# Fitting a nanobody to a bacterial DUF4325 protein

How does a binder grip a surface where greasy side chains lie among charged ones? Covering hydrocarbon is generally favorable, but taking water away from a charge is costly unless a partner replaces it. A largely helical site on a bacterial DUF4325 domain-containing protein poses this problem.

Target sequence: MNRINIATDFSRTPGARFVDDGPFSGEEFRLSILVPLFRDENDNSKIVIDLDGCAGFPTSFLEEAFGGIARDYGAKRCLDRFIFKSSEDPLLVEEITQYIKDAR

Starting nanobody: QVQLQESGGGLVQAGSSLRLACAATGSSRRFSQMGWYRQAPGKQRGMVAIIDVLNKANYADSVKGRFTISRDNAKNTVYLQMNSLKPEDTATYYCHAILIVEEDGRILEYDYWGQGTQVTVSS

Modelled complex:
């Protein structure tokens, strides 16, 4: 089982949407962390995403990371694999889940 | 342009230790994977150790317990601590890194290799 804590494994201060917008972008998180976990088509293991510990999340970061990975590999597979933990802000889970479902 | 520069190779006696380092220049991007491969004369290049951006390491069976890979994401640098060296570890050691990018809506994987550093272990 893969566990990702965004604050400790990526950044306590997640940035904007794209690599060109600055450091710690949603695009960088998607490409450097999430894509490697999805490229192995035979790996359907759960991925725990721990959102606690960050100074906040721009909506553009979350949509690029999680909506983006769902556009890349399919919403159903993402919903089947991701387990979100967000005790500090429980509403983030619903928000992110909606980005995944809306990915086209 | 991305370039990988290895350091730390040399000639040592069996049982000694060496520490290899590889610094990536020409990109501020995080590599999804960095690692070390080696090639002895007359052999194919083979994986020694790889480490992902989450610090999950994977080792060839022949080096487990003796070699430790680590990375510093802020410096885009990967290290290989080689303990209890054996003559069989004699090889050219190559740094390897994988960069994942998106171009024109496509996810692409670029592989980068260093020029290699020689490790020679005498009996």
């Amino acid at each position: 089982m893969n566990r990702i804590n965004i604050a400790t494994d990526f950044s306590r201060t997640p940035g904007a949407r794209f690599v060109d917008d600055g450091p710690f972008s949603g695009e960088e998180f998607r490409l450097s962390i999430l894509v490697p976990l999805f490229r192995d088509e035979n790996d359907n293991s759960k991925i725990v995403i721990d959102l606690d510990g960050c100074a906040g999340f721009p909506t553009s970061f979350l949509e690029e990371a999680f909506g983006g990975i769902a556009r890349d590999y399919g919403a159903k597979r993402c919903l089947d694999r991701f387990i979100f933990k967000s005790s500090e802000d429980p509403l983030l889970v619903e928000e992110i889940t909606q980005y995944i479902k809306d990915a086209r | 342009q991305v370039q990988l520069q290895e350091s730390g190779g040399g000639l040592v006696q069996a049982g000694s230790s060496l520490r290899l380092a590889c610094a990536a220049t020409g990109s501020s991007r995080r590599f999804s994977q960095m690692g070390w491969y080696r090639q002895a004369p007359g052999k194919q290049r083979g994986m020694v150790a790889i480490i992902d951006v989450l610090n999950k390491a994977n080792y060839a069976d022949s080096v487990k317990g003796r070699f430790t890979i680590s990375r510093d994401n802020a410096k885009n640098t990967v290290y290989l601590q080689m303990n209890s060296l054996k003559p069989e570890d004699t090889a050219t050691y190559y740094c390897h890194a994988i960069l994942i990018v998106e171009e024109d809506g496509r996810i692409l994987e670029y592989d980068y290799w260093g020029q290699g550093t020689q490790v020679t272990v005498s009996s």

Numbering runs sequentially along each chain, not by an antibody scheme. Every structure and verdict here comes from prediction, not from measurement.

At the start, the nanobody's CDR1 loop meets target Phe10, Val19 and Glu28, CDR2 lies against target Ile4, Asp9 and Ile33, and CDR3 covers target Leu31, Val35 and Pro36 while pairing with two target arginines. Each candidate is compared with the incumbent, the best design so far.

## Aspartate in place of Glu109

Q: What happens when this CDR3 acid is shortened by one carbon?

A: The modelled interface improves, and the candidate becomes the incumbent. Either acid forms a salt bridge with target Arg39. Elsewhere, binder Arg29 and the backbone of binder Arg30 gain hydrogen bonds to target Ser32, and binder Ile107 reaches target Leu31, while binder Ile100 leaves target Val35. The shorter acid may let the loops settle differently.

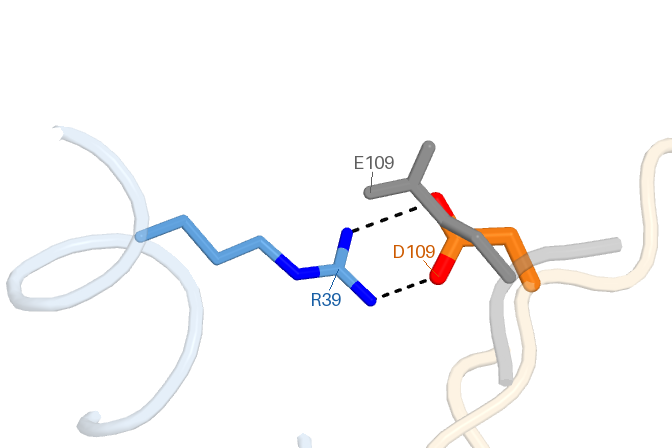
Aspartate in place of Glu109, with the old side chain gray, the new one orange and target Arg39 blue. Throughout, dashed lines are the polar contacts of just the one model drawn; the text goes by what most predictions agree on, which may be fewer bonds.

## Lysine in place of Arg30

Q: Does it matter which base occupies this CDR1 position?

A: Predicted binding is about the same, so the incumbent stays. Arginine touches target Phe24, pairs with target Glu28 and makes backbone hydrogen bonds to target Glu28 and Ser32. Lysine gives up those polar links and rests against target Phe10, Phe24 and Glu28. Binder Arg29 takes over the salt bridge, perhaps compensating.

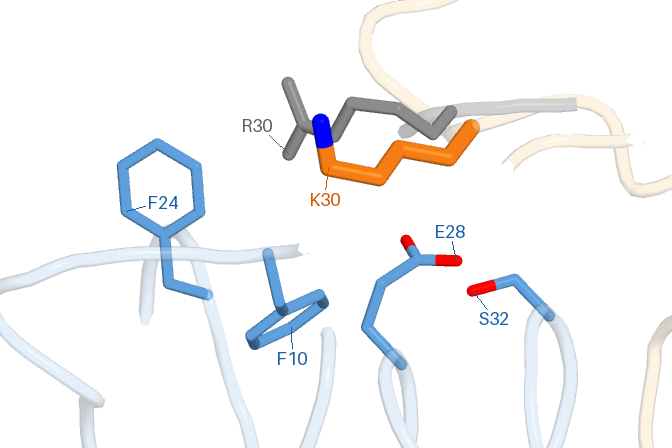
Lysine in place of binder Arg30, with target Phe10, Phe24, Glu28 and Ser32.

## Isoleucine in place of Glu102

Q: How does a hydrocarbon fare in place of this CDR3 acid?

A: It is predicted to diminish binding and is dropped. Glutamate sits near the like charges of target Glu27, Glu64 and Asp72, but also forms a salt bridge with target Arg30. Isoleucine keeps only the contact with target Leu31, and CDR1 loses hydrogen bonds to target Ser32. The bridge seems to outweigh the repulsion.

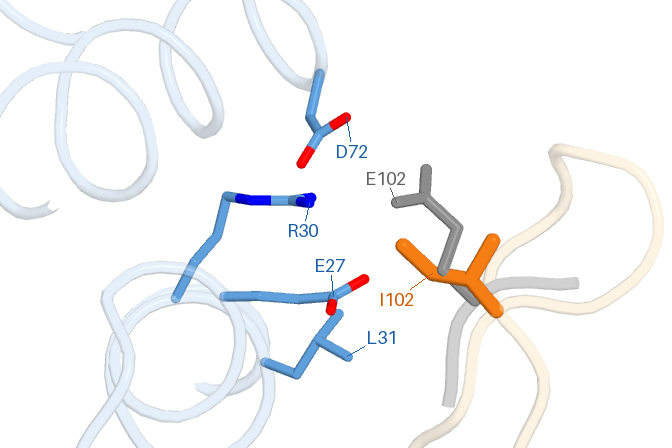
Isoleucine in place of Glu102, with target Glu27, Arg30, Leu31 and Asp72.

## Valine in place of both Leu54 and Ile107

Q: What comes of trimming one nonpolar side chain in CDR2 and another in CDR3?

A: The modelled interface deteriorates, and neither substitution is kept. Leu54 spans target Ile4, Asp9 and Ile33, whereas valine reaches only Ile4. Ile107 lies against target Leu31 and Val35, which its replacement merely grazes. Lost packing is the likely cause, though the cost cannot be divided between the sites.

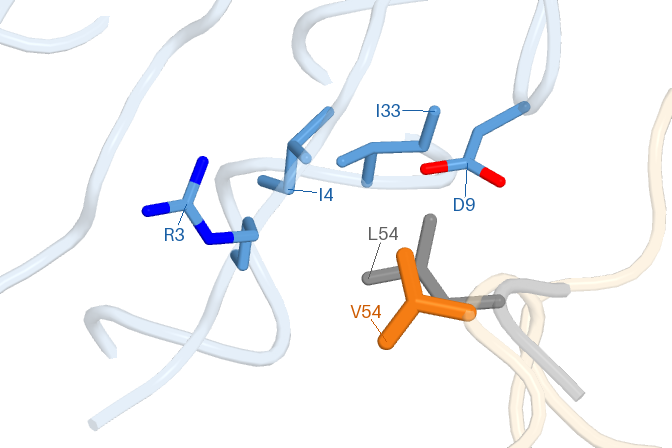
Valine in place of Leu54, with target Arg3, Ile4, Asp9 and Ile33.

## Glutamine in place of Asp109

Q: What if this CDR3 acid becomes a neutral amide?

A: The prediction scarcely moves, and aspartate remains. The salt bridge to target Arg39 becomes a hydrogen bond, while CDR1 trades hydrogen bonds to target Ser32 for added contact with target Glu28. A neutral polar partner for Arg39 appears adequate.

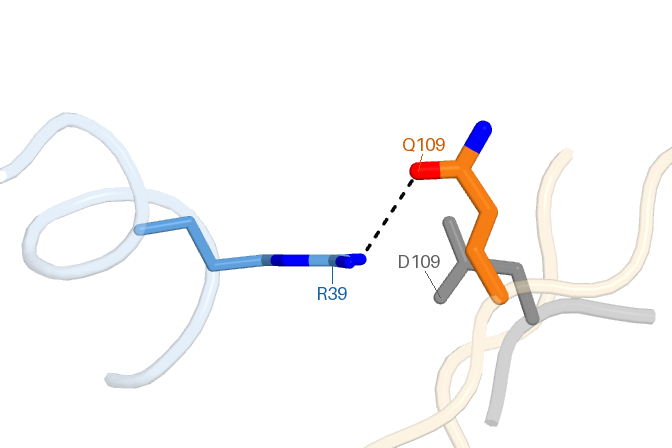
Glutamine in place of Asp109, with target Arg39.

## Aspartate in place of Leu54, valine in place of Ile107

Q: How does an acid in CDR2 combine with a shorter side chain in CDR3?

A: This candidate is far less likely to bind, by the model, and is discarded. It cannot be placed reliably, so its contacts are unknown. The earlier double substitution also carries Val107 and suffers less, which points to the aspartate. A negative charge plausibly suits neither greasy target Ile4 and Ile33 nor acidic target Asp9.

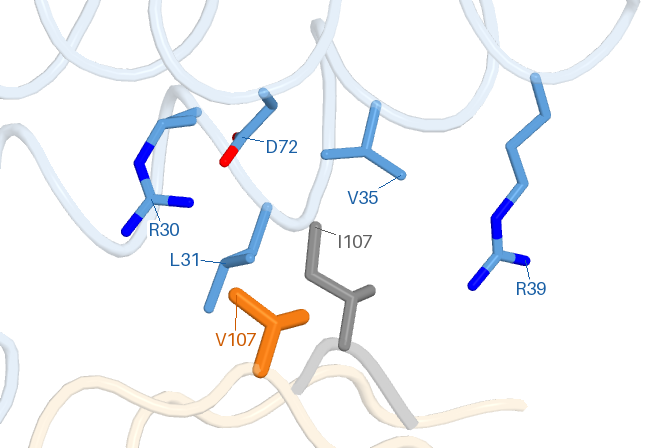
Valine in place of Ile107, laid onto the incumbent's pose, with target Arg30, Leu31, Val35, Arg39 and Asp72.

## Tyrosine in place of Ile100

Q: What does an aromatic ring do at this CDR3 position?

A: It is predicted to destabilize the complex, so isoleucine stays. Isoleucine contacts target Leu31 and Pro36. Tyrosine leaves Leu31 and spreads over target Val35, Pro36 and Arg39, while CDR1 gains contacts of its own. These changes do not readily explain the result, and touching more need not mean fitting better.

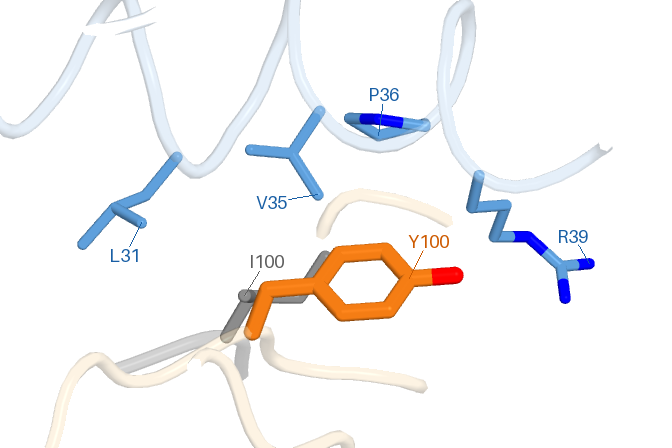
Tyrosine in place of Ile100, with target Leu31, Val35, Pro36 and Arg39.

## Leucine in place of Arg30

Q: What follows when this CDR1 base turns nonpolar?

A: The substitution is predicted to boost binding and is carried forward. Leucine exchanges arginine's contact with target Phe24 for packing against target Phe10 and Glu28, and binder Arg29 assumes the salt bridge to Glu28. Unlike lysine, leucine preserves the backbone hydrogen bonds to target Glu28 and Ser32. Reaching Phe10 with those bonds intact may be its advantage.

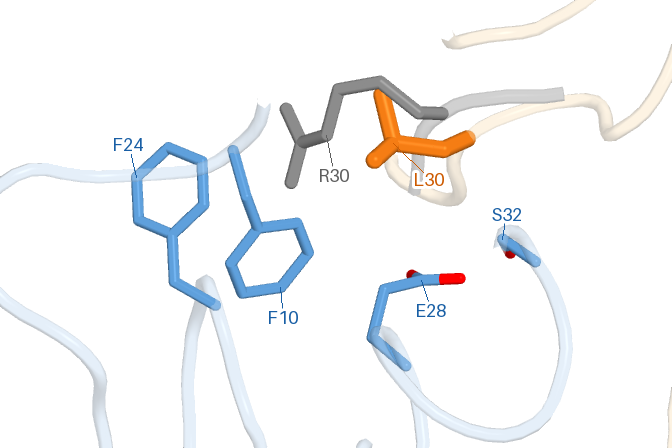
Leucine in place of binder Arg30, with target Phe10, Phe24, Glu28 and Ser32.

## Aspartate in place of Ser32, glycine in place of Leu54

Q: Suppose CDR1 gains an acid while CDR2 sheds a side chain?

A: The modelled interface deteriorates sharply, and the incumbent stands. No dependable arrangement emerges to inspect. Glycine cannot supply leucine's packing against target Ile4, Asp9 and Ile33, and aspartate puts a charge where binder Ser32 skims target Ser32 and Pro36. Either or both could be responsible.

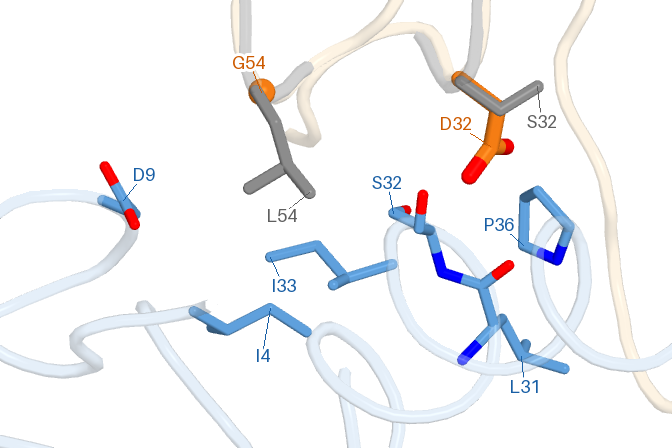
Glycine in place of Leu54 and aspartate in place of binder Ser32, laid onto the incumbent's pose, with target Ile4, Asp9, Leu31, Ser32, Ile33 and Pro36.

## Alanine in place of Ser32, arginine in place of Asp104

Q: What about removing a CDR1 hydroxyl and reversing a CDR3 charge?

A: Together they are predicted to stabilize the complex, and both enter the incumbent. Alanine, like serine, only brushes target Ser32 and Pro36, and neither residue at binder position 104 has a lasting target contact. Binder Leu30 gains packing against target Ser32. The contacts explain little else, and neither substitution can take sole credit.

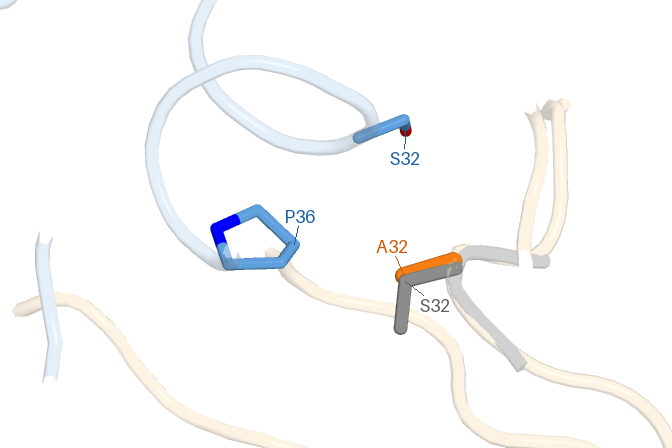
Alanine in place of binder Ser32, with target Ser32 and Pro36.

## Glutamine in place of Ala32

Q: How does a longer, polar side chain do at this CDR1 position?

A: It is predicted to diminish binding greatly, so alanine is retained. Glutamine presses against target Pro36, which alanine hardly meets, but binder Val53 loses contact with target Ser32. Alanine's light touch may reflect a gap too narrow for a larger residue.

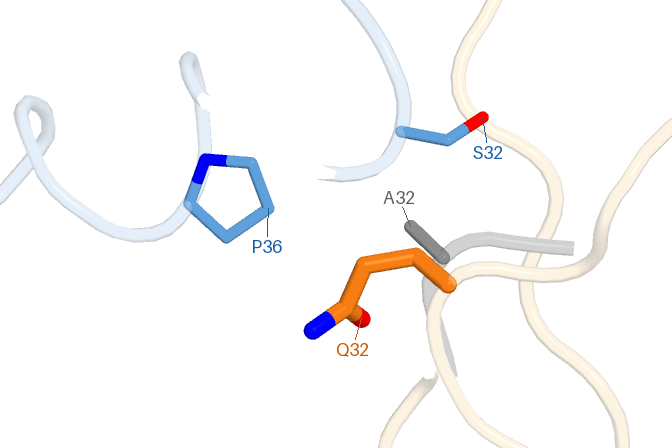
Glutamine in place of Ala32, with target Ser32 and Pro36.

## Arginine in place of Ala32, leucine in place of Ile107

Q: What results from a long base in CDR1 and a relocated branch in CDR3?

A: By the model, binding becomes far less likely, and both are set aside. Arginine meets target Pro36 but approaches the like charge of target Arg39, while leucine keeps target Val35 and loses target Leu31. The nanobody shifts, drawing its Leu30 and Val53 off target Ser32 and its Leu54 off target Ile33. Crowding at binder position 32 would fit the glutamine result, though Leu107 may contribute.

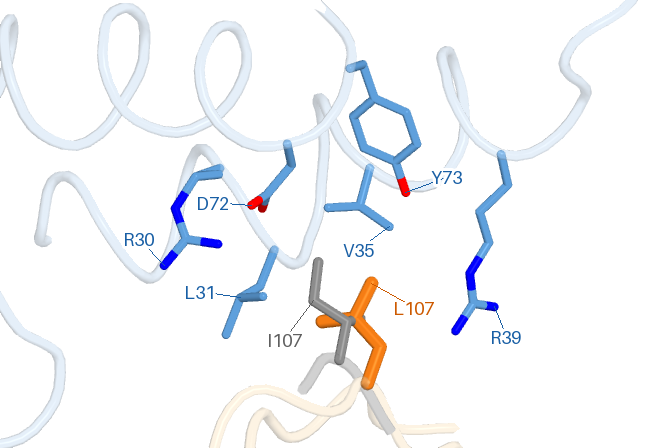
Leucine in place of Ile107, with target Arg30, Leu31, Val35, Arg39, Asp72 and Tyr73.

## Lysine in place of Leu30

Q: How does lysine compare in CDR1 now that its rival is leucine?

A: The modelled interface deteriorates, and leucine holds its place. Lysine lies against target Phe10, Phe24 and Glu28, but lacks leucine's packing against target Ser32 and its backbone hydrogen bonds to Glu28 and Ser32. Reaching Phe10 is apparently not enough.

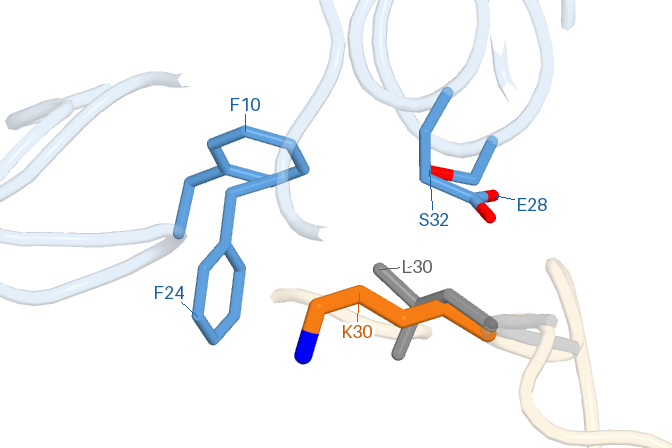
Lysine in place of Leu30, with target Phe10, Phe24, Glu28 and Ser32.

## Threonine in place of Val53, isoleucine in place of Glu102

Q: What if CDR2 gains a hydroxyl as CDR3 gives up a charge?

A: The pair is predicted to destabilize the complex and is not adopted. Valine contacts target Ser32 and Ile33; threonine adds a hydrogen bond to the former's backbone but loses the latter. Isoleucine again forfeits the salt bridge to target Arg30. Since that substitution is unfavorable alone, threonine's own effect remains uncertain.

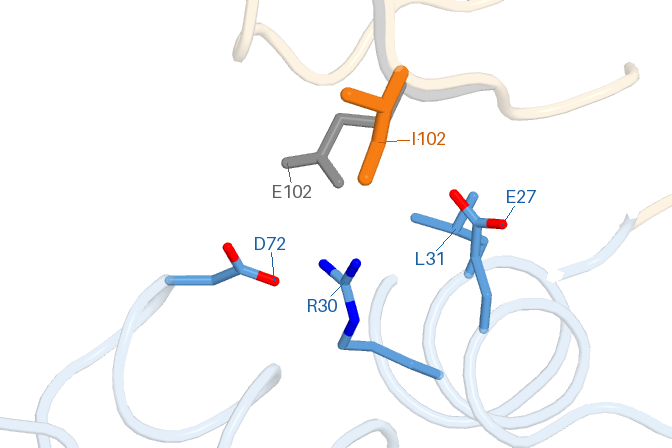
Isoleucine in place of Glu102, with target Glu27, Arg30, Leu31 and Asp72.

## Threonine in place of Val101

Q: Does a polar residue of similar shape make a difference at this CDR3 position?

A: The model finds binding about as likely as before, and valine stays. Both residues only skim target Leu31, so the interface probably senses little of the exchange.

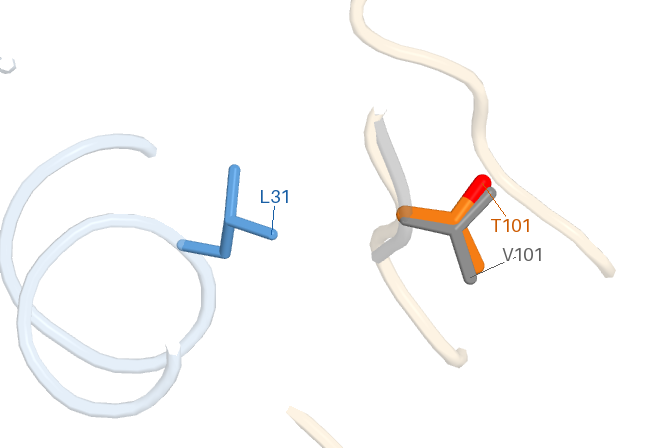
Threonine in place of Val101, with target Leu31.

## Phenylalanine in place of Leu54

Q: How does this CDR2 position respond to a larger hydrophobe?

A: Predicted binding diminishes, leaving the incumbent unchanged. The ring keeps target Ile4 and Ile33 and reaches target Leu37, but gives up target Asp9, and binder Val53 parts from target Ser32. Shape seems to matter here as well as greasiness.

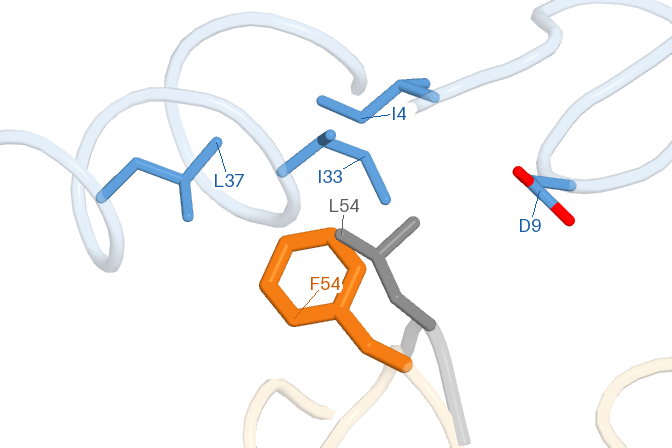
Phenylalanine in place of Leu54, with target Ile4, Asp9, Ile33 and Leu37.

## Serine in place of Ala32, valine in place of Ile100

Q: What happens if CDR1 regains its hydroxyl while a CDR3 side chain shortens?

A: The candidate is less likely to bind, by the model, and is passed over. Serine, like alanine, grazes target Ser32 and Pro36. Valine holds target Leu31 but falls short of Pro36, and binder Val53 loses target Ser32. Thinner packing may be the cause, but the two substitutions cannot be separated.

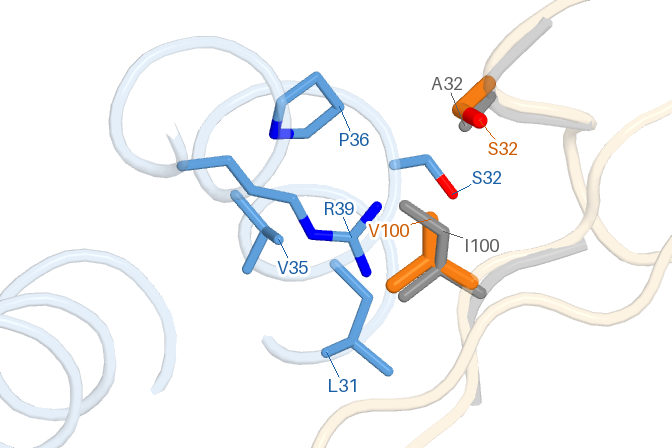
Valine in place of Ile100 and serine in place of Ala32, with target Leu31, Ser32, Val35, Pro36 and Arg39.

## What this target wants from a binder

The best design overall has leucine in place of Arg30, alanine in place of Ser32, arginine in place of Asp104 and aspartate in place of Glu109. By the model, it is far more likely to bind than the starting nanobody, and its interface is predicted with confidence.

Final sequence: QVQLQESGGGLVQAGSSLRLACAATGSSRLFAQMGWYRQAPGKQRGMVAIIDVLNKANYADSVKGRFTISRDNAKNTVYLQMNSLKPEDTATYYCHAILIVEERGRILDYDYWGQGTQVTVSS

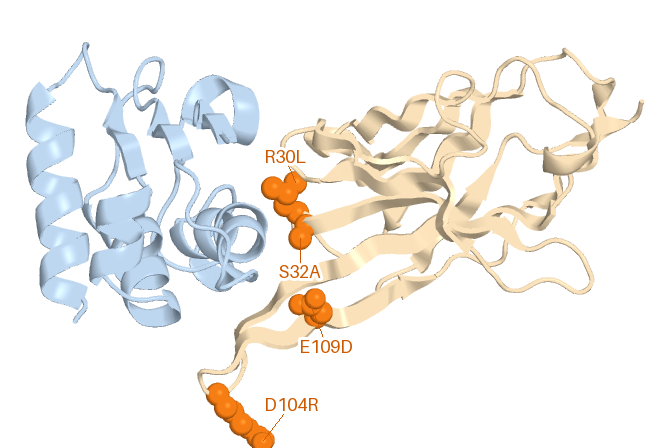
The whole final complex, with the target pale blue, the binder pale orange and side chains that differ from the start as orange spheres.

The predictions favor medium-sized aliphatic side chains across this site. Binder Leu30 meets target Phe10 while keeping backbone hydrogen bonds to target Glu28 and Ser32. Binder Val53 and Leu54 share target Ile33, with the leucine extending to target Ile4 and Asp9. Binder Ile100 and Ile107 together cover target Leu31, Val35 and Pro36.

Around that packing, they favor partners for the target's charges: binder Arg29 for target Glu28, binder Glu102 for target Arg30, and aspartate or glutamine at binder position 109 for target Arg39. Binder position 32 does best small, while position 101 accepts valine or threonine.

They disfavor bulk at binder position 32, the aromatic rings tried at 54 and 100, and a hydrocarbon in place of Glu102. Shrinking the side chains at 54, 100 or 107, or putting an acid at 54, also looks unfavorable, although that evidence comes only from paired substitutions.